Substitutions in a helical minibinder against the sigma factor SigS

The target is the RNA polymerase sigma factor SigS from Flavobacteriaceae, possibly a single domain of it: MYSINNPLKLKANKTYRLTTKEYKVLFDTHHVSLCLFCNRYLNDIEMARDVVQEIFIKVWNQKTVFKSQNTVKSYLYTAVKNRALDVLKSKRYKSKCDLSVEAIQSMETDSFFSTELVLQETARLVDHAVDTLPLRCKKIIKLSLLGYKNGEIANELEITLNTVKAQKKIAYRKLRFQLREHIALVAHIFLP

The starting binder is a 64-residue miniprotein: SDDEELERAERSFRAVLERKRERLERAEENGDDSVEEIREEIEDVLVVILLFFSRIYRRRKRNQ

The two are predicted to dock like this:
């Protein structure tokens, strides 16, 4: 439980409530990515849109209270996943879907990145971003993507280990910018 | 196997990120001048996560 750090957390009433402006920004920023995320479970984009809209309406109508602004995105992804799994488990699922009970149970426990489609899309986005890098940065990152460790990269390119590390730092700064929305998604998966 | 590797990697990344999140929270509460550095460290780990899973996909495609 993350509330263990200080007296402010012990008081437990540290709450954050979305303004109308913040709600609109949240919707505009995340609606599409949440629909794509939901569709990974449902394989039905229309139903995925309905699920995501249901969650946003609930947040607005119930004036949902959050621990902090940082947890709002995590809440949305969790709510969407849980609702999607509920849809798959429904009694009508057996007559309208080919997925087994075992497959649905696997989805509950599988990490986001174990899905082939997620891995393929991740690789596509990374490749695009890497192609925008300056040449030396690009060479180093491409070798890293092939599994080379820093020392191996240094040997392959005939440069110092310190040069590899410095160029990786530059590359990561540029990649943070290029991949900023996908980094936000990854953060929700790993830092809910 | 690849599935075991993915699970171990995810646990490792979560542990690293949680430790950095705790450092960041303490730095913010104390007004520490390292707050921005810690934020960058967290974002770098997130980039590493994307690179790692991209590498796993490429390895899978080569082995198929």
């Amino acid at each position: 439980m993350y509330s263990i750090n200080n007296p402010l957390k012990l008081k437990a009433n540290k709450t954050y409530r979305l303004t109308t402006k913040e709600y609109k920004v949240l919707f505009d920023t995340h609606h599409v990515s949440l629909c794509l995320f939901c569709n990974r479970y449902l394989n039905d984009i229309e139903m995925a849109r309905d699920v995501v809209q249901e969650i946003f309406i609930k947040v607005w109508n119930q004036k949902t209270v959050f621990k902090s602004q940082n947890t709002v995105k995590s809440y949305l992804y969790t709510a969407v996943k849980n609702r999607a799994l509920d849809v798959l488990k429904s009694k009508r699922y057996k007559s309208k879907c080919d997925l087994s009970v075992e497959a649905i149970q696997s989805m509950e426990t599988d990490s986001f990145f174990s899905t082939e489609l997620v891995l393929q899309e991740t690789a596509r986005l990374v490749d695009h971003a890497v192609d925008t890098l300056p040449l030396r940065c690009k060479k180093i990152i491409k070798l890293s993507l092939l599994g080379y460790k820093n020392g191996e990269i240094a040997n392959e390119l005939e440069i110092t280990l310190n040069t590899v590390k410095a160029q990786k730092k530059i590359a990561y700064r540029k990649l943070r910018f290029q991949l900023r929305e996908h980094i936000a998604l990854v953060a929700h998966i790993f830092l809910p | 196997s690849d599935d075991e590797e993915l699970e171990r990697a995810e646990r490792s990344f979560r542990a690293v990120l949680e430790r950095k999140r705790e450092r960041l929270e303490r730095a913010e509460e104390n007004g520490d001048d390292s707050v921005e550095e810690i934020r960058e460290e967290i974002e770098d780990v997130l980039v590493v996560i994307l690179l790692f899973f991209s590498r796993i996909y490429r390895r899978r495609k080569r082995n198929q």

The site is largely helical and lies in the C-terminal part of the target. It includes a nonpolar surface made of L119, A123, V126, L145, Y172, L175, L179, I183 and V186, the charged residues E116, D127 and R176, and loops bearing F113, F190 and L191. The binder's second helix lies along the helical portion, while its first helix meets the target's tail, I189 to P192. Residues numbered above 100 belong to the target, and lower numbers belong to the binder unless marked otherwise.

Every structure and effect described here comes from a computed model of the interface, and none is measured. Each round makes substitutions in the reference, the best design up to that point, which at first is the starting binder.

Round 1 tests E43T+F53N. This variant's affinity for the target is estimated to be far lower than that of the reference. In the reference, E43 forms a salt bridge with R176, and F53 rests against F113 and L119. Threonine has no charge to offer the arginine, and asparagine puts a small polar amide where a ring meets nonpolar side chains. The variant cannot be placed reliably on the target, so its new contacts are unknown. Either substitution, or both, could be responsible.

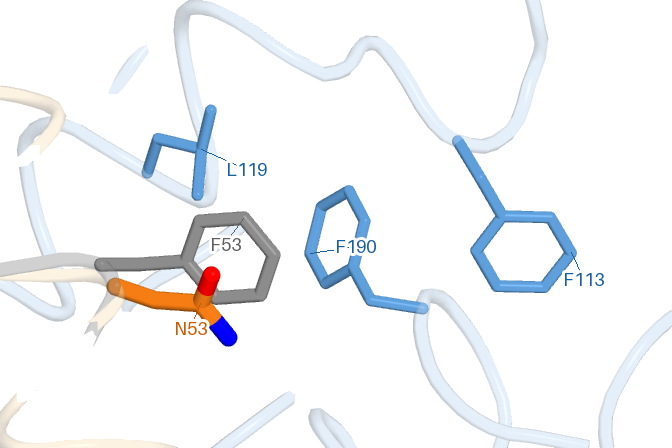
F53N beside target F113, L119 and F190, with the old side chain in gray, the new one in orange and the target's residues in blue. Here and below, any dashes link polar atoms that lie close in one sampled model; the description keeps to bonds found in a majority of the models.

Round 2 tests I42L+Y57H. The predicted outcome is a loss of affinity. I42 only grazes L191, whereas L42 settles against it. Y57 lies across E116, L119, Q120 and A123. The smaller H57 no longer reaches E116, and the neighboring salt bridge from R60 to E116 also disappears. Weaker engagement around E116 plausibly outweighs the added leucine contact, although the two substitutions are not tested separately.

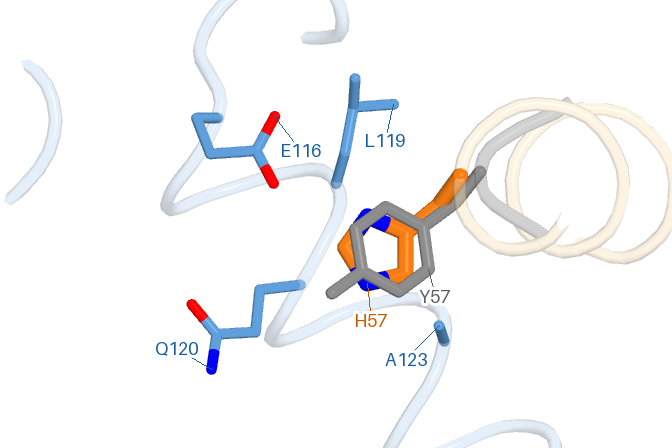
Y57H with target E116, L119, Q120 and A123.

In round 3, introducing R21Q into the binder is predicted to leave its affinity about the same. R21, in the first helix, leans on L191 and hydrogen-bonds to the backbone of L191 and P192. The shorter glutamine gives up those bonds and hardly reaches L191, while R14 picks up a bond to the backbone of F190. Either that compensates, or bonds to the very end of the target chain are worth little. The starting binder remains the reference.

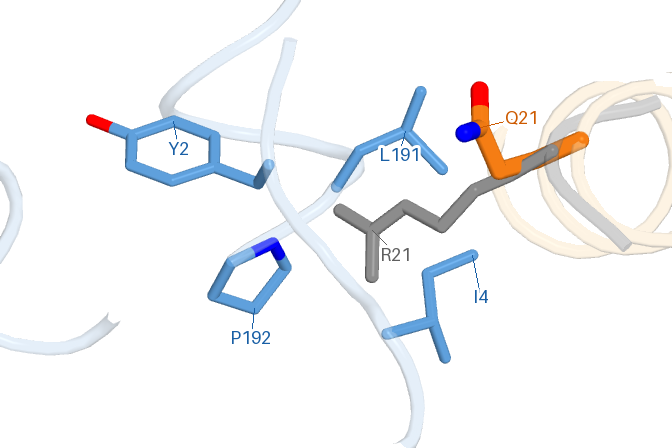
R21Q with the target's Y2, I4, L191 and P192.

In round 4, a binder carrying F53R+R58E is expected to underperform the reference by a wide margin. F53R brings a charge to the nonpolar patch at F113 and L119. R58E turns the salt-bridge partner of D127 into an acid that would be expected to repel it. No dependable binding arrangement emerges for the variant. Both changes are chemically unfavorable, and their shares of the loss cannot be separated.

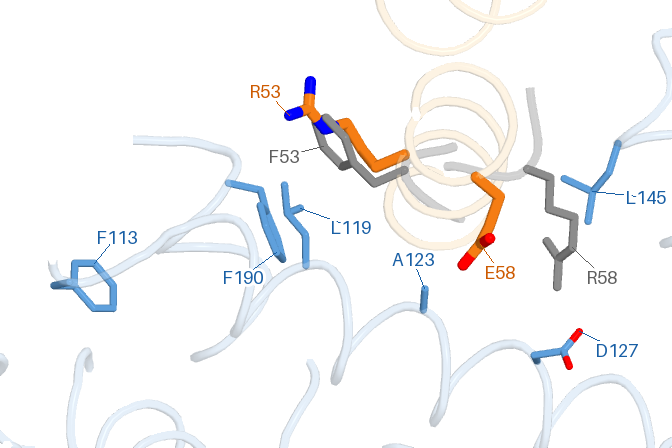
F53R+R58E with target F113, L119, A123, D127, L145 and F190.

Round 5 tests R58Q. Judged against the reference, it confers essentially no change in predicted binding. The salt bridge to D127 becomes a hydrogen bond from the glutamine. Elsewhere, E40 comes against R176, F53 shifts from F113 toward F190, and the hydrogen bonds from E10 to S111 and from R21 to P192 drop out. A neutral hydrogen-bond donor appears sufficient opposite D127, so position 58 need not be positive. The substitution is not kept.

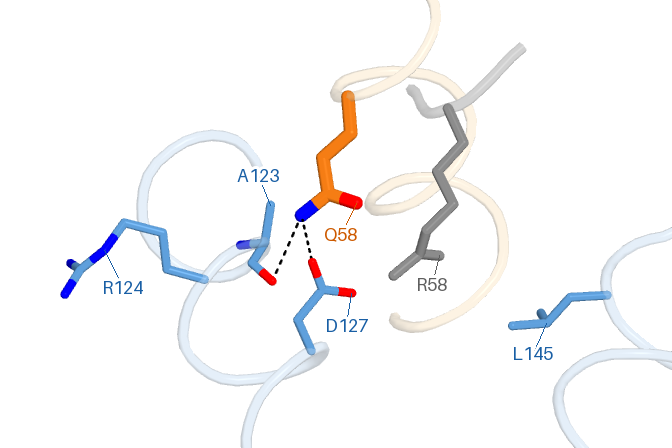
R58Q with target A123, R124, D127 and L145.

Round 6, R55M: no appreciable change in modelled binding. R55 lies against L145, and methionine does the same. This suggests that the arginine contributes through its hydrocarbon stem, which an uncharged chain of similar length can replace. K61 also gains a salt bridge with E116, with no net benefit. The reference is unchanged.

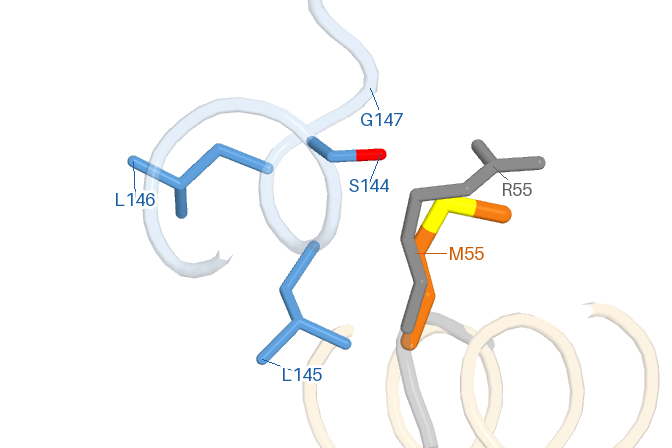
R55M with target S144, L145, L146 and G147.

Round 7 tests F53Y+S54A. The variant's affinity is estimated to be higher than that of the reference. Y53 retains the phenylalanine's contacts with F113 and L119 and also reaches F190. A54 sits against A123 and V126, as the serine does. Tyrosine may help by linking the target's two phenylalanines in one aromatic cluster. Alanine may help by removing a hydroxyl from a nonpolar spot and by favoring the helix. Neither can be credited alone. Both are carried forward, and this variant becomes the reference.

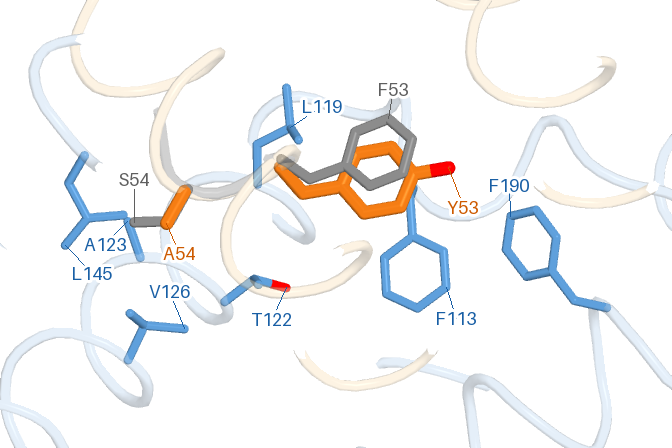
F53Y+S54A with target F113, L119, T122, A123, V126, L145 and F190.

Round 8 tests L50H. The prediction is for about the same affinity. L50 nestles among L179, H182, I183 and V186. Histidine keeps these neighbors and adds a hydrogen bond to H182, which may offset the cost of a polar ring in a mostly nonpolar pocket.

Other contacts shift as well. V47 leaves I183, I49 leaves V186, and R14 loses its hydrogen bond to the I189 backbone. Y53 meets the target's V32, and E7 comes near the like-charged D28 of the target. The reference keeps its leucine.

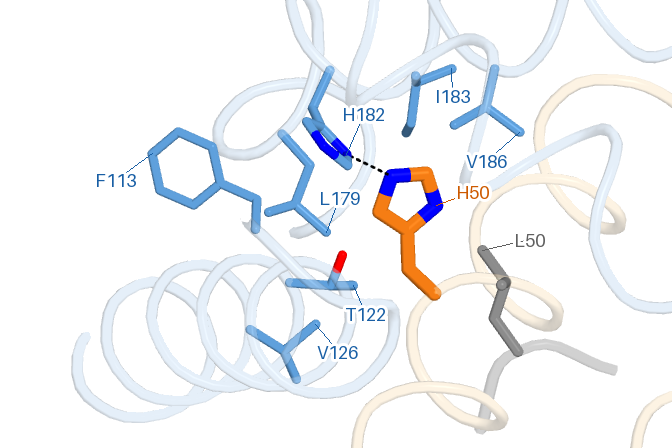
L50H with target F113, T122, V126, L179, H182, I183 and V186.

In round 9, introducing L50H+Y53W is predicted to lower affinity sharply. H50 now lies against T122, I183 and V186, away from L179 and H182. W53 keeps L119 but trades F113 and F190 for V118, T122 and V186. The first helix also loses its hold on the target's tail: F13 and L17 come off F190, and R14 no longer bonds to I189. Because L50H alone is tolerated, the loss points to tryptophan, by itself or together with the histidine. Its larger ring system probably does not fit the space that tyrosine occupies, and so disrupts the cluster around F190.

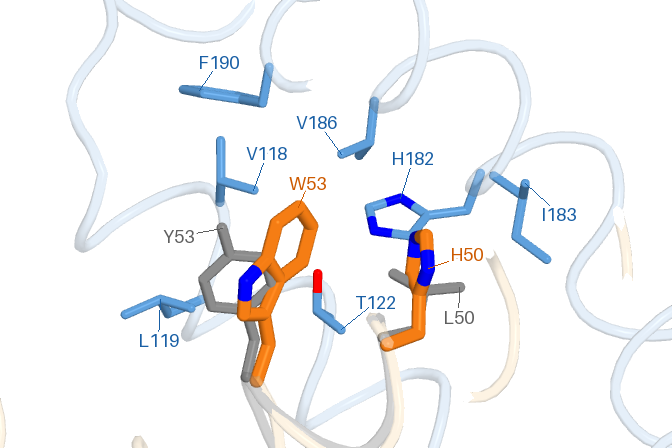
L50H+Y53W with target V118, L119, T122, H182, I183, V186 and F190.

In round 10, a binder that includes E18Q+S34A is expected to track the reference closely. Position 18 is in the first helix and position 34 in the second, and neither makes lasting contact with the target before or after substitution. Removing a charge and a hydroxyl outside the interface appears to matter little, and the pair is not kept.

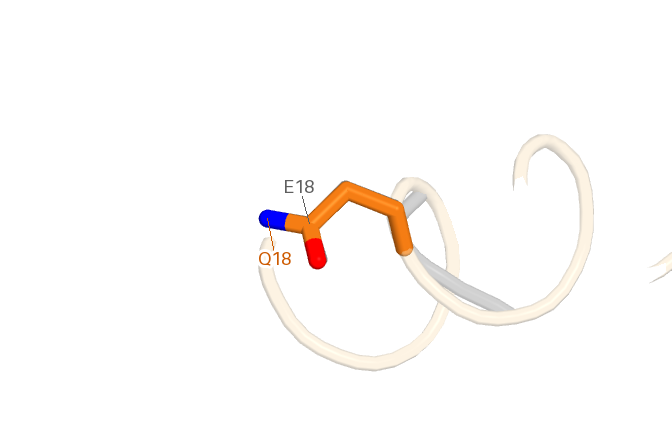
E18Q, with no target residue near enough to be drawn.

Round 11 tests A9G+R21Q. Compared with the reference, the pair makes little difference to predicted binding. Position 9 stays clear of the target as either alanine or glycine, and glycine's tendency to loosen a helix has no evident cost here. Q21 again gives up the arginine's backbone hydrogen bond to L191 and only brushes that residue. Together with round 3, this suggests that R21 is dispensable despite its contacts. The reference stands.

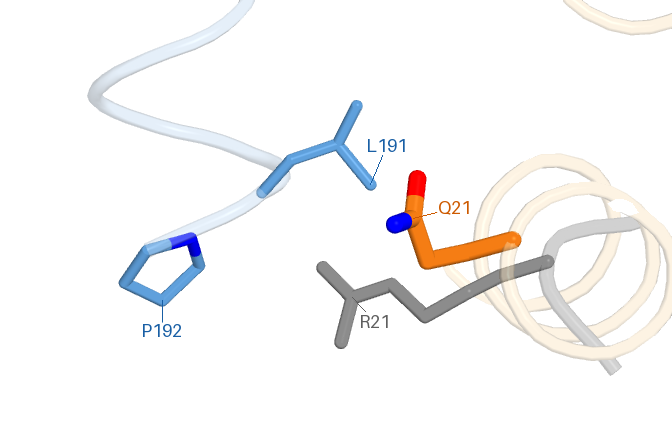
R21Q with target L191 and P192.

Round 12, R14Y: a weaker binder, by prediction. R14 lies over F190 and donates a hydrogen bond to the backbone of I189. Tyrosine preserves the contact with F190 but not the bond. Arginine's flexible chain and polar tip seem to suit this loop better than a rigid ring does. The missing bond may not be the whole explanation, since it also disappears in round 8 without a net penalty. R14 stays.

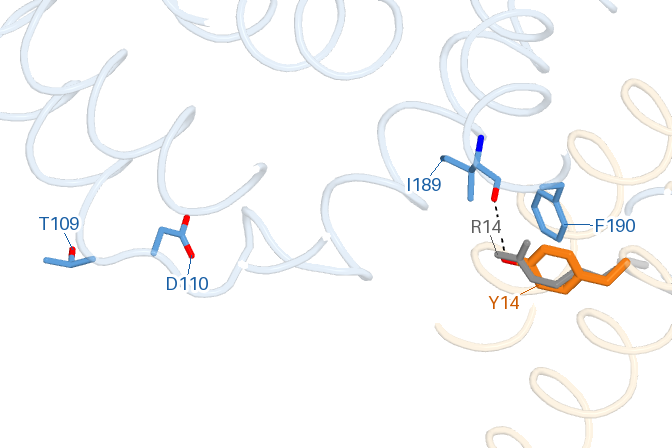
R14Y with target T109, D110, I189 and F190.

Round 13 tests E18Q alone. The variant's affinity is estimated to be close to that of the reference. The glutamate has no persistent partner on the target, and the glutamine makes only a glancing contact with L191. As in round 10, the charge at this position appears unimportant, and the reference is retained.

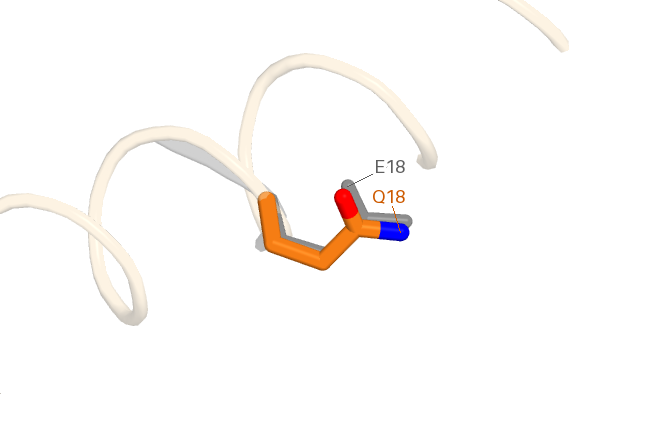
E18Q, shown without target residues because none lies close enough.

Round 14 tests R14G+R60K. The predicted outcome is a large loss of affinity. Without a side chain, G14 loses the hydrogen bond to I189 and nearly all contact with F190. R60 forms a salt bridge with E116 and rests on L119, whereas K60, though still positive, scarcely reaches E116 and leaves L119. A new contact between L51 and V126 does not make up the difference. Round 12 makes the loss of R14 a likely contributor, but both helices give up contacts, and R60K may share the cost.

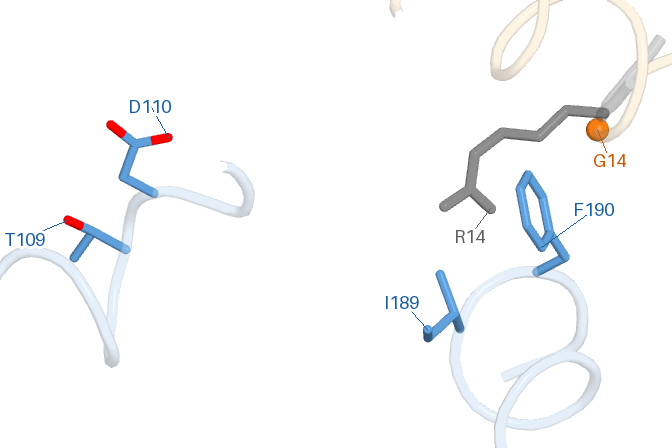
R14G with target T109, D110, I189 and F190.

In round 15, introducing V48D into the binder is predicted to raise its affinity. V48 simply touches Y172. Aspartate maintains that contact and adds a hydrogen bond to the tyrosine. A carboxylate is a good acceptor for a phenolic hydroxyl, so the gain probably comes from pairing with a polar group that valine cannot satisfy. V48D is the only change in this round, so the improvement belongs to it, and it is carried forward.

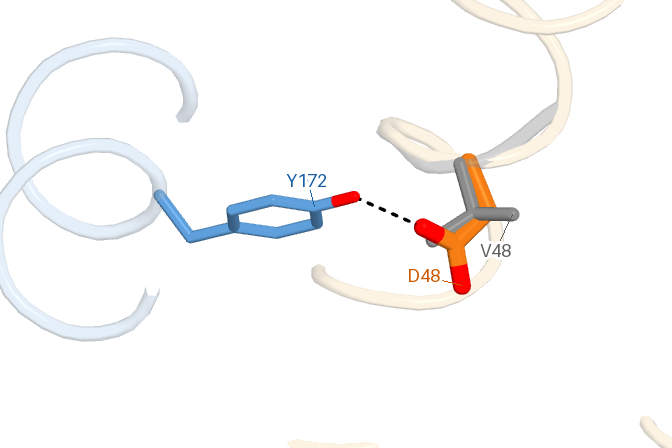
V48D with target Y172.

The best design overall is the starting binder with V48D+F53Y+S54A. It is predicted to bind far better than the start, and its interface is modelled with confidence. Its sequence is: SDDEELERAERSFRAVLERKRERLERAEENGDDSVEEIREEIEDVLVDILLFYARIYRRRKRNQ

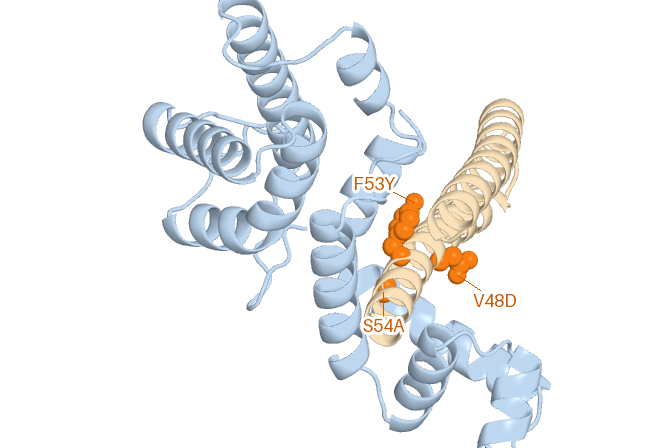
The whole final complex, with the target in pale blue, the binder in pale orange and the side chains that differ from the start as orange spheres.

Against this target, the predictions favor a helix with a nonpolar face and well-matched polar groups along its edges. In the best design, L46, V47, I49, L50 and L51 cover the surface from L145 and Y172 to V186 and F190. Of these, only position 50 is varied, and it accepts a histidine that can bond to H182. The favored pairing at positions 53 and 54 is a tyrosine spanning F113, L119 and F190, next to a small alanine facing A123 and V126. Y57 covers the stretch from E116 to A123 and is best retained.

At the edges, the predictions favor aspartate at position 48 as a hydrogen-bond acceptor for Y172. The acids E40, E43 and D44 pair with R176 in the best design, though none is tested alone. Position 58 can offer D127 either arginine or glutamine, and position 55 can offer L145 either arginine or methionine. A basic residue near E116 is a recurring feature, supplied in the best design by K61 while R60 rests on L119. On the first helix, F13, R14 and L17 gather around F190. Arginine is preferred at position 14, where it now hydrogen-bonds to T109. Positions 9, 18, 21 and 34 tolerate the substitutions tried.

The clearest things to avoid are tyrosine at position 14 and tryptophan at position 53, at least alongside H50. Asparagine or arginine at 53, threonine at 43, glutamate at 58, histidine at 57, glycine at 14 and lysine at 60 also warrant caution, although each appears only within a pair of substitutions predicted to weaken binding.